# Two Helices Against an Xre-Family Regulator: A Walk Through the Swaps

## The surface being covered

Let's start with the patch of target that the binder covers. It has two helical stretches joined by a loop, with greasy side chains running through it and acidic ones scattered among them. The target is a phage-related transcriptional regulator of the Xre family, from Clostridium; proteins of this family typically bind DNA. Every effect on binding described here comes from a computed interface score, and the structures are models too; nothing has been measured.

Target sequence: MLGENLKKLRKEKGLTQRQLAGETGLSVSIISKLEEGKKTGSIETLQTLSNYFNVTVDELSENKSANIDKKEYAVDELLKRLVKKGLIENVEDIDSDLQKLITYTIKETINKIIEEEKIKKEQ

The binder is a 64-residue minibinder built mainly from two helices.

Starting binder sequence: MSESEEELIDEELEEAWPIIKREAKRAIRRARRRGKSKREVNEAGLRAIRETARAAIRAILKLL

Predicted structure:
């Protein structure tokens, strides 16, 4: 889980929560709440921590849920299809069409997950 | 979906895209420094996009 992983990584570097806050520019309160599991963190916060510790966001978050939602992989499937069709030649220079497809795919995925949760609650 | 939920999603996506792009560029630079082939560099960038996009989806859902 994020809080346990963050605490482990911080202690491996020999840092207090205050020292980590100073190194990353995050507040001590946010770091404390993340380690206690009281807050999940924004994507900006997660990227800051993952970059500081030189791990991926997936490694930091350690997604071990037994009910992994395949909808979270919608961008993976989009990119797989585009590569297969030869439509991605150089990802270094992401063009506006690719940006629009990725952003739209994320938004549609979130909308679908929210809609499914509303339907389940009404059953 | 409420209008306030949709506005939050839009705001978070505006913040997420620069992060996705930044992480792809970082992965590409890292692979180049290691002497990876052009194909391997491109794959590193694609992997960073996939991983960061999944993280964005999770983070946004937890805000809702």
């Amino acid at each position: 889980m994020l809080g346990e992983n963050l605490k482990k990584l911080r202690k491996e570097k020999g840092l207090t929560q205050r020292q980590l806050a100073g190194e990353t520019g995050l507040s001590v309160s946010i770091i404390s709440k993340l380690e206690e599991g009281k807050k999940t963190g924004s994507i900006e916060t997660l990227q800051t921590l993952s970059n500081y510790f030189n791990v991926t966001v997936d490694e930091l978050s350690e997604n071990k849920s037994a009910n992994i939602d395949k909808k979270e992989y919608a961008v993976d499937e989009l990119l797989k299809r585009l590569v297969k069709k030869g439509l991605i030649e150089n990802v270094e220079d992401i063009d506006s069409d690719l940006q629009k497809l990725i952003t739209y795919t994320i938004k549609e995925t979130i909308n679908k997950i929210i809609e499914e949760e509303k339907i389940k609650k009404e059953q | 979906m409420s209008e306030s939920e949709e506005e939050l999603i839009d705001e978070e996506l505006e913040e997420a895209w620069p992060i996705i792009k930044r992480e792809a560029k970082r992965a590409i630079r890292r692979a180049r420094r290691r002497g990876k082939s052009k194909r391997e560099v491109n794959e590193a960038g694609l992997r960073a996009i996939r991983e960061t996009a999944r993280a964005a989806i999770r983070a946004i859902l937890k805000l809702l």

On the target, the first helical stretch offers Glu72, Tyr73, Val75, Asp76 and Leu79. The loop brings Val91, Glu92 and Ile94, and the second stretch brings Gln99, Ile102, Ile106, Lys107 and Ile110. In the starting model, the binder's helix 1 sets Trp17 against Ile94, Gln99 and Ile102, while Glu6 and Asp10 pair with Lys107. Its helix 2 points Arg50, Arg54 and Arg58 at the acids Asp76 and Glu72. This design is our first current lead. Before each outcome, try a guess.

## R50F

Arg50 sits on the binder's helix 2, where it touches target Asp76 and forms a salt bridge with it. A change is made to the binder: R50F. The predicted outcome for binding is a large decline, so the starting design stays the lead.

Phe50 still touches Asp76 and adds Leu79 and Lys80, yet more contact brings no gain. A likely reason is that a bulky, rigid ring suits this spot beside an acid poorly.

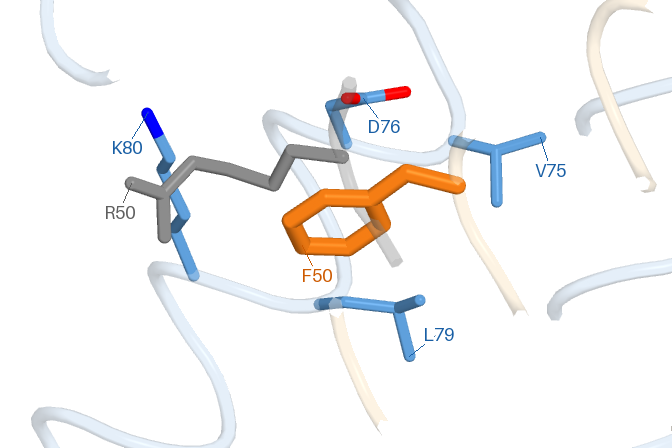
R50F in close-up, with the old side chain in gray, the new one in orange and target residues Val75, Asp76, Leu79 and Lys80 in blue. Throughout, dashed lines are the polar contacts of just the one model drawn; the text counts only contacts that most of the models share.

## R50Q

Same position, same starting residue: Arg50 with its salt bridge to Asp76. This time the side chain stays polar but loses its charge. Once R50Q is made, the modelled interaction with the target is strengthened, and this candidate becomes the current lead.

Gln50's side chain hydrogen-bonds to the backbone of Asp76 and still touches that residue. Elsewhere, binder Asn42 gains a hydrogen bond to the backbone of Glu89. Perhaps a second positive charge is simply not needed here, since the binder's Arg54 already pairs with Asp76.

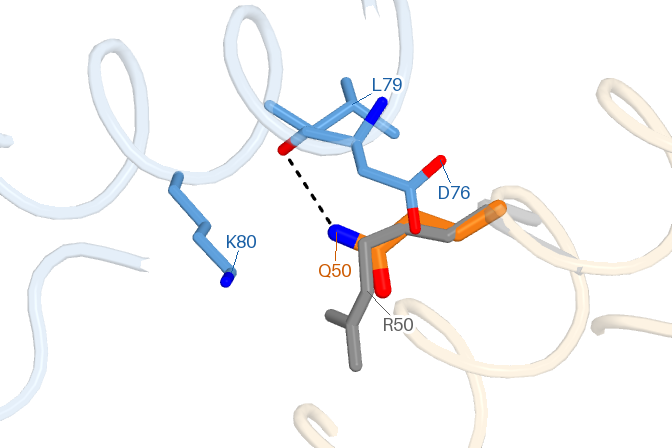
R50Q in close-up, with the old binder laid onto the new pose and target residues Asp76, Leu79 and Lys80 drawn.

## N42S

Asn42 lies near the start of helix 2, facing the target's loop. In the lead, its side chain hydrogen-bonds to the backbone of Glu89 and Val91. It is through N42S that the binder is modified, and its predicted affinity for the target holds about steady. With no gain, the lead stays as it was.

Ser42 only grazes Glu89, Asn90 and Val91, and the hydrogen bonds are gone. The inference is that those bonds, at the edge of the interface, contribute little to the prediction.

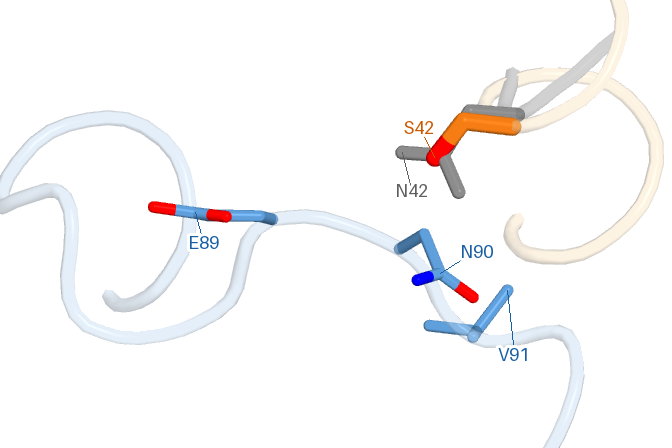
N42S in close-up, with target residues Glu89, Asn90 and Val91 drawn.

## L13I and I57D

Two swaps arrive together. On helix 1, Leu13 touches target Ile106 and Lys107. On helix 2, Ile57 rests against Glu72, Ile106 and Thr109. Incorporating L13I and I57D is predicted to reduce affinity, and by a wide margin. The lead is unchanged.

The model gives no reliable placement for this candidate, so there are no new contacts to read. I57D puts a negative charge where a greasy side chain met Ile106 and acidic Glu72, which is a plausible cause, but the pair was never separated.

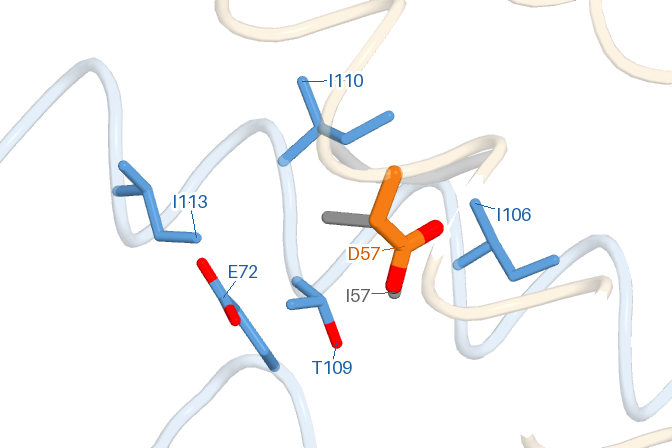
I57D in close-up, with the variant laid onto the earlier design's pose and target residues Glu72, Ile106, Thr109, Ile110 and Ile113 drawn.

## Q50M

Back to position 50, where Gln50 now hydrogen-bonds to the backbone of Asp76. Methionine offers a flexible, greasy chain instead. The Q50M variant shows essentially unchanged predicted binding to the target, and the lead keeps Gln50.

Met50 touches Asp76 and Leu79 without the hydrogen bond. Contact with Leu79 may make up for that loss. Notice that Phe50 also reached Leu79 and fared badly, so greasiness alone doesn't settle matters here; the ring's bulk and stiffness remain the likelier problem.

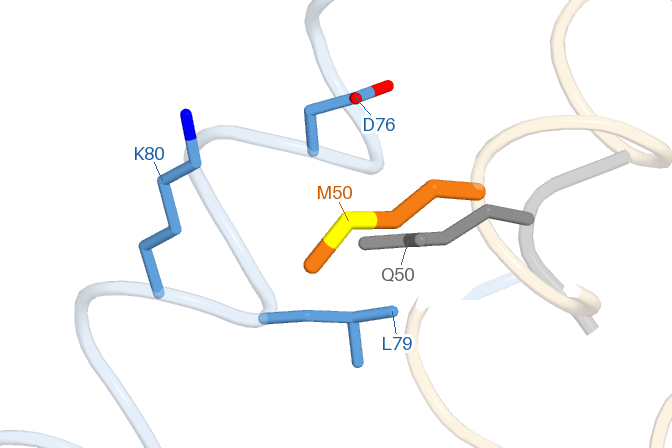
Q50M in close-up, with target residues Asp76, Leu79 and Lys80 drawn.

## R58Q

Arg58, further along helix 2, touches target Glu72 and forms a salt bridge with it. Glutamine keeps some polarity but drops the charge, just as it did at position 50. The binder bearing R58Q is predicted to stick to the target far worse than the current lead, which therefore stands.

Gln58 loses Glu72 and only brushes Asp69 and Tyr73. The whole pose shifts, and Ala53 loses its contact with Val75. The likely reason is the missing positive charge opposite Glu72.

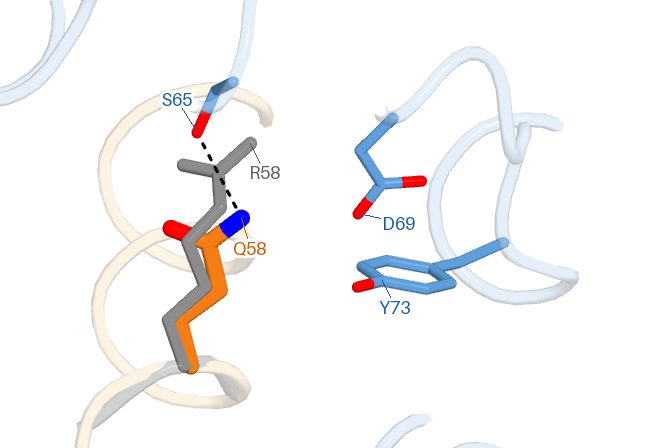
R58Q in close-up, with the old binder laid onto the new pose and target residues Ser65, Asp69 and Tyr73 drawn.

## A55L and K62R

Here are two helix 2 residues, Ala55 and Lys62, neither with a steady contact to the target. A change is made to the binder: A55L together with K62R. The predicted outcome for binding is an improvement, and the pair is carried into a new current lead.

Neither Leu55 nor Arg62 gains a steady target contact. The only listed difference is that Gln50 now also touches Leu79. That hardly explains the result, and we can't say which swap matters.

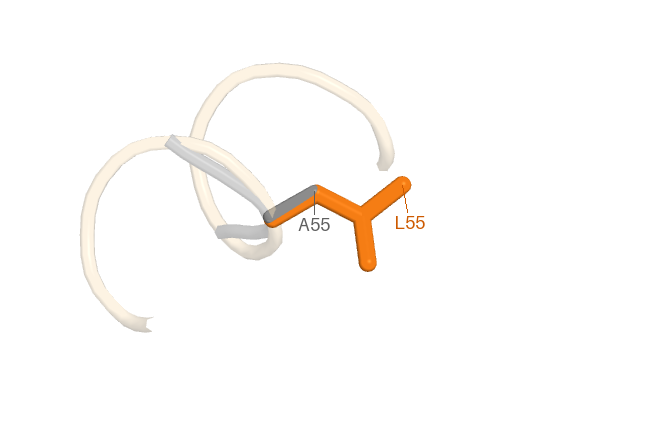
A55L in close-up, with no target residue close enough to be drawn.

## R54K

Arg54, on helix 2, touches target Glu72, Tyr73 and Asp76, and forms a salt bridge with Asp76. Lysine keeps the positive charge. Once R54K is made, the predicted interaction with the target is badly undermined, and the lead holds its place.

Lys54 still pairs with Asp76, adds a salt bridge to Asp58 and touches Glu72, but it loses Tyr73. The binder's Glu51 also ends up near Asp58, like charge beside like. Charge alone seems insufficient; arginine's larger, flatter head group probably matters too.

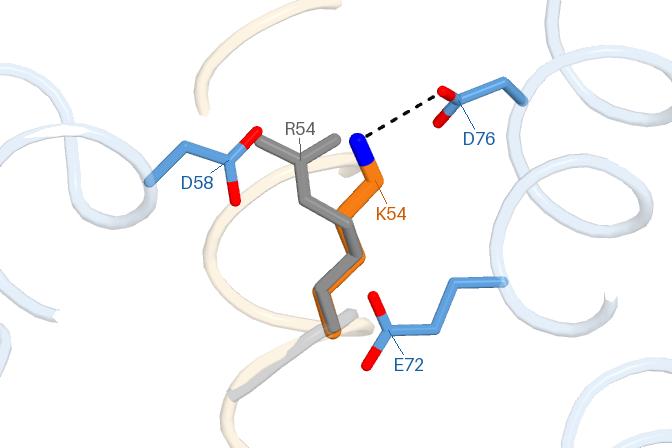
R54K in close-up, with the old binder laid onto the new pose and target residues Asp58, Glu72 and Asp76 drawn.

## R54N

Arg54 again, with the same three contacts and the same salt bridge, now exchanged for something short and neutral. It is through R54N that the binder is modified, and its predicted affinity for the target falls steeply. Arg54 remains in the lead.

Asn54 keeps Tyr73 and hydrogen-bonds to Asp76, but loses Glu72. Nearby, Ala53 lets go of Val75 and Ile57 trades Glu72 for Tyr73. Asparagine probably lacks both the charge and the length to do arginine's job.

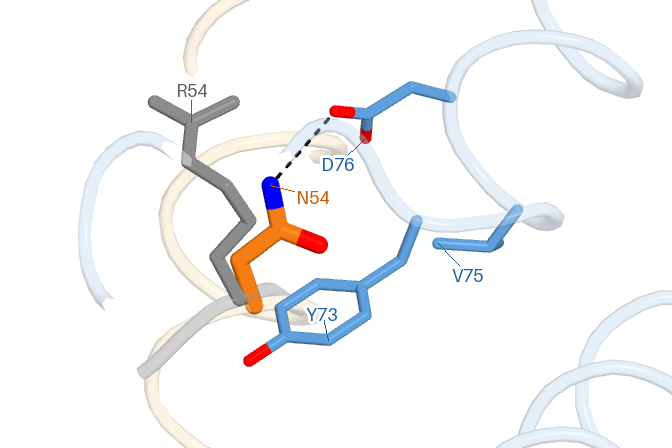
R54N in close-up, with the old binder laid onto the new pose and target residues Tyr73, Val75 and Asp76 drawn.

## M1Q

Met1 sits in the loop at the binder's start and touches target Asn111. Incorporating M1Q is predicted to reduce affinity, plainly though not drastically, and Met1 stays.

Gln1 has no steady target contact. Trp17 and Lys21 also rearrange their hydrogen bonds around Gln99 and Thr103, but the same rearrangement came with Q50M at no predicted cost. The lost contact of a greasy side chain is the likelier reason.

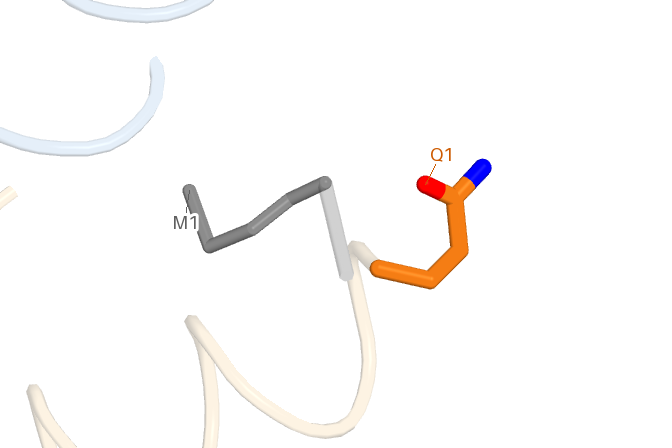
M1Q in close-up, with the old binder laid onto the new pose and no target residue close enough to be drawn.

## I28N and A53E

Another pair. Ile28, on helix 1, touches target Val91 and Glu92; Ala53, on helix 2, sits small and snug against Val75. The candidate with I28N and A53E shows far weaker predicted binding to the target, so neither swap is kept.

Asn28 only skims Val91. Glu53 touches Val75 and Ile106 but lies close to Asp76, another negative charge. The binder's Arg32 also loses its salt bridge with Glu92. Repulsion at Asp76 may well contribute, though the two swaps can't be told apart.

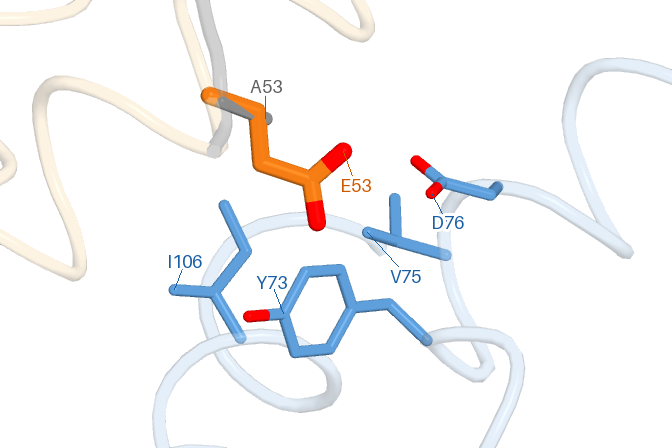
A53E in close-up, with the old binder laid onto the new pose and target residues Tyr73, Val75, Asp76 and Ile106 drawn.

## G45I

Gly45, on helix 2, has no side chain to offer and just grazes target Val91. Isoleucine would fill that space. The binder bearing G45I is predicted to stick to the target far worse than the current lead, which keeps its glycine.

Ile45 does reach Glu89. Meanwhile Ile28 loses Val91 and Glu92, and Arg32 loses its salt bridge with Glu92. Added bulk probably pushes the neighbors out of place.

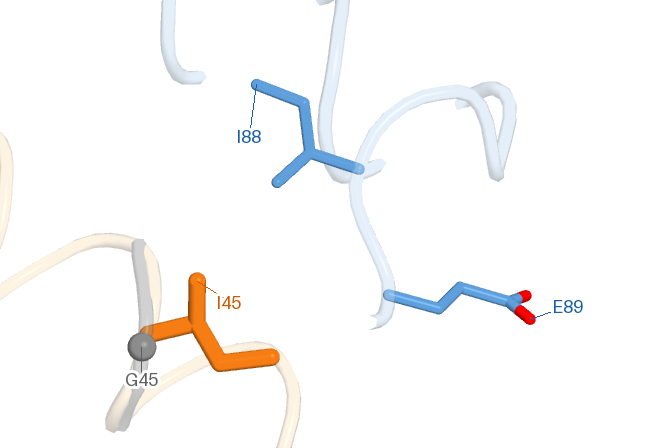
G45I in close-up, with the old binder laid onto the new pose and target residues Ile88 and Glu89 drawn.

## Q50R

In the lead, Gln50 hydrogen-bonds to the backbone of Asp76 and touches Asp76 and Leu79. This swap restores the original arginine in the improved background. A change is made to the binder: Q50R. The predicted outcome for binding is a decline, and Gln50 stays.

Arg50 regains its salt bridge with Asp76 but loses Leu79. As before, a second positive charge beside Arg54 seems to add little.

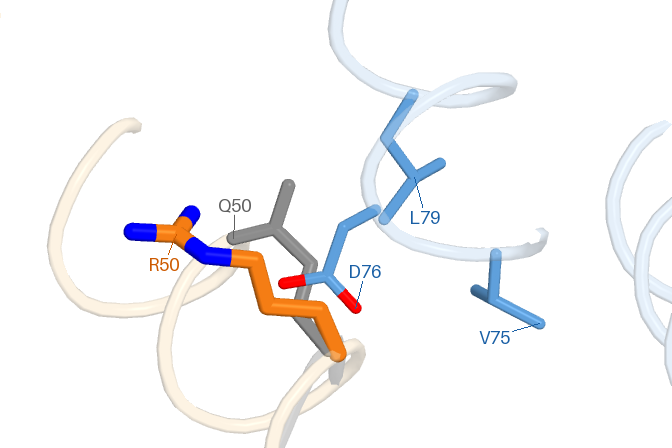
Q50R in close-up, with the old binder laid onto the new pose and target residues Val75, Asp76 and Leu79 drawn.

## W17K and A24L

Two helix 1 swaps now. Trp17 touches target Ile94, Gln99 and Ile102 and hydrogen-bonds to Thr103, while Ala24 grazes Val91. Once W17K and A24L are made, the predicted interaction with the target is severely undermined. The lead is unchanged.

Lys17 keeps only Thr103. Leu24 does gain Val91 and Ile94, but that doesn't rescue the candidate. Losing the broad aromatic surface of Trp17 is the likely cost, though the swaps were made together.

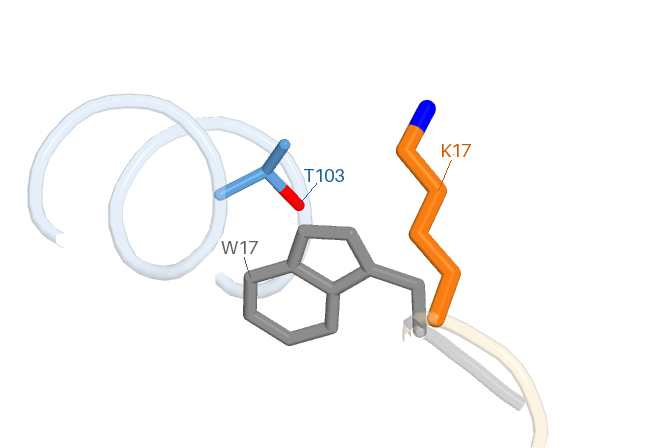
W17K in close-up, with the old binder laid onto the new pose and target residue Thr103 drawn.

## I49V

Ile49, in the middle of helix 2, touches target Leu79, Val91 and Ile94. Valine is the same kind of side chain, one carbon smaller. It is through I49V that the binder is modified, and its predicted affinity for the target rises. This candidate becomes the current lead.

Val49 keeps Leu79 and Val91 but gives up Ile94, and Asn42 loses its hydrogen bond to Val91's backbone. The contact list, if anything, shrinks, so it doesn't explain the gain; a slightly easier fit is only a guess.

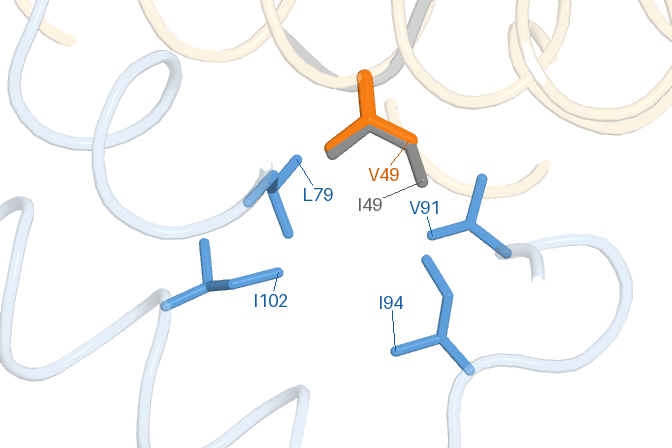
I49V in close-up, with target residues Leu79, Val91, Ile94 and Ile102 drawn.

## K38L and I57L

Lys38, on helix 2, grazes target Glu89. Ile57 touches Glu72, Ile106 and Thr109. Incorporating K38L and I57L is predicted to reduce affinity, and neither swap is adopted.

Leu57 keeps all three of Ile57's contacts, while Leu38 has no steady one. Losing a positive charge near Glu89 may hurt, but the pair leaves that open.

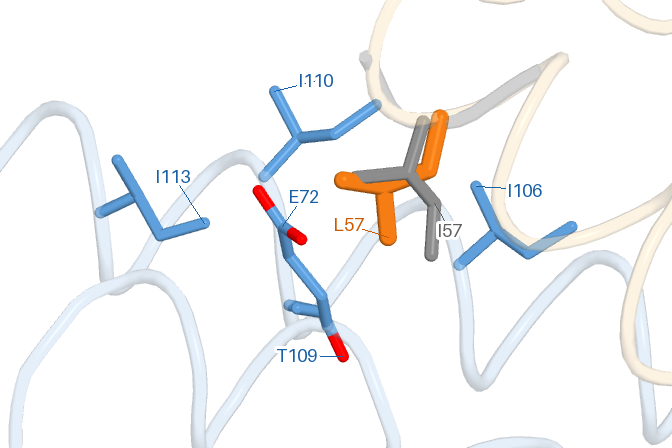
I57L in close-up, with the old binder laid onto the new pose and target residues Glu72, Ile106, Thr109, Ile110 and Ile113 drawn.

## The design that comes out ahead

The overall best is the starting binder with R50Q, A55L, K62R and I49V. It is predicted to bind far better than the start, and its modelled interface is a confident one.

Final binder sequence: MSESEEELIDEELEEAWPIIKREAKRAIRRARRRGKSKREVNEAGLRAVQETARLAIRAILRLL

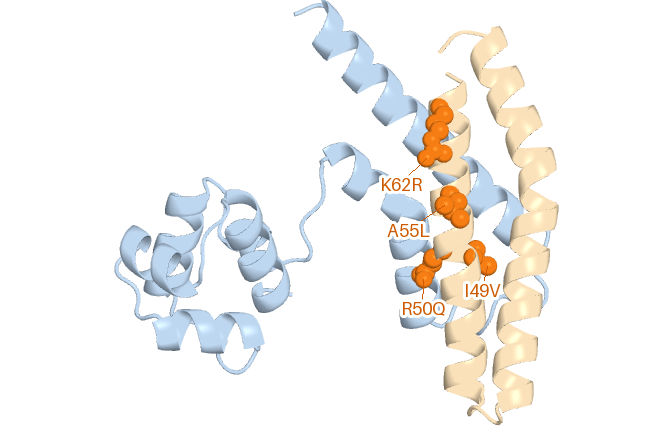
The whole final complex, with the target in pale blue, the binder in pale orange and the side chains that differ from the start as orange spheres.

## What this target wants from a binder

The predictions favor positive charge opposite the acids of the first helical stretch, but only in the right places. Position 58 wants arginine facing Glu72. Position 54 wants arginine specifically, since neither lysine nor asparagine can replace it. Position 50, close by, does better with a flexible, uncharged chain: glutamine or methionine, rather than arginine or, worse, phenylalanine.

Greasy contacts matter as well. Position 49 favors valine over isoleucine, and position 1 favors methionine over glutamine. The paired swaps suggest, without proving it, keeping tryptophan at 17, isoleucine at 28 and 57, and a small residue at 53. Position 45 should stay glycine, while position 42 tolerates serine.

What to avoid is a new negative charge near Asp76 or Glu72, and added bulk where the helix runs close to the loop. And don't judge a swap by its contacts alone: R50F and G45I both gain some and are predicted to lose badly, while A55L with K62R helps without touching the target steadily at all.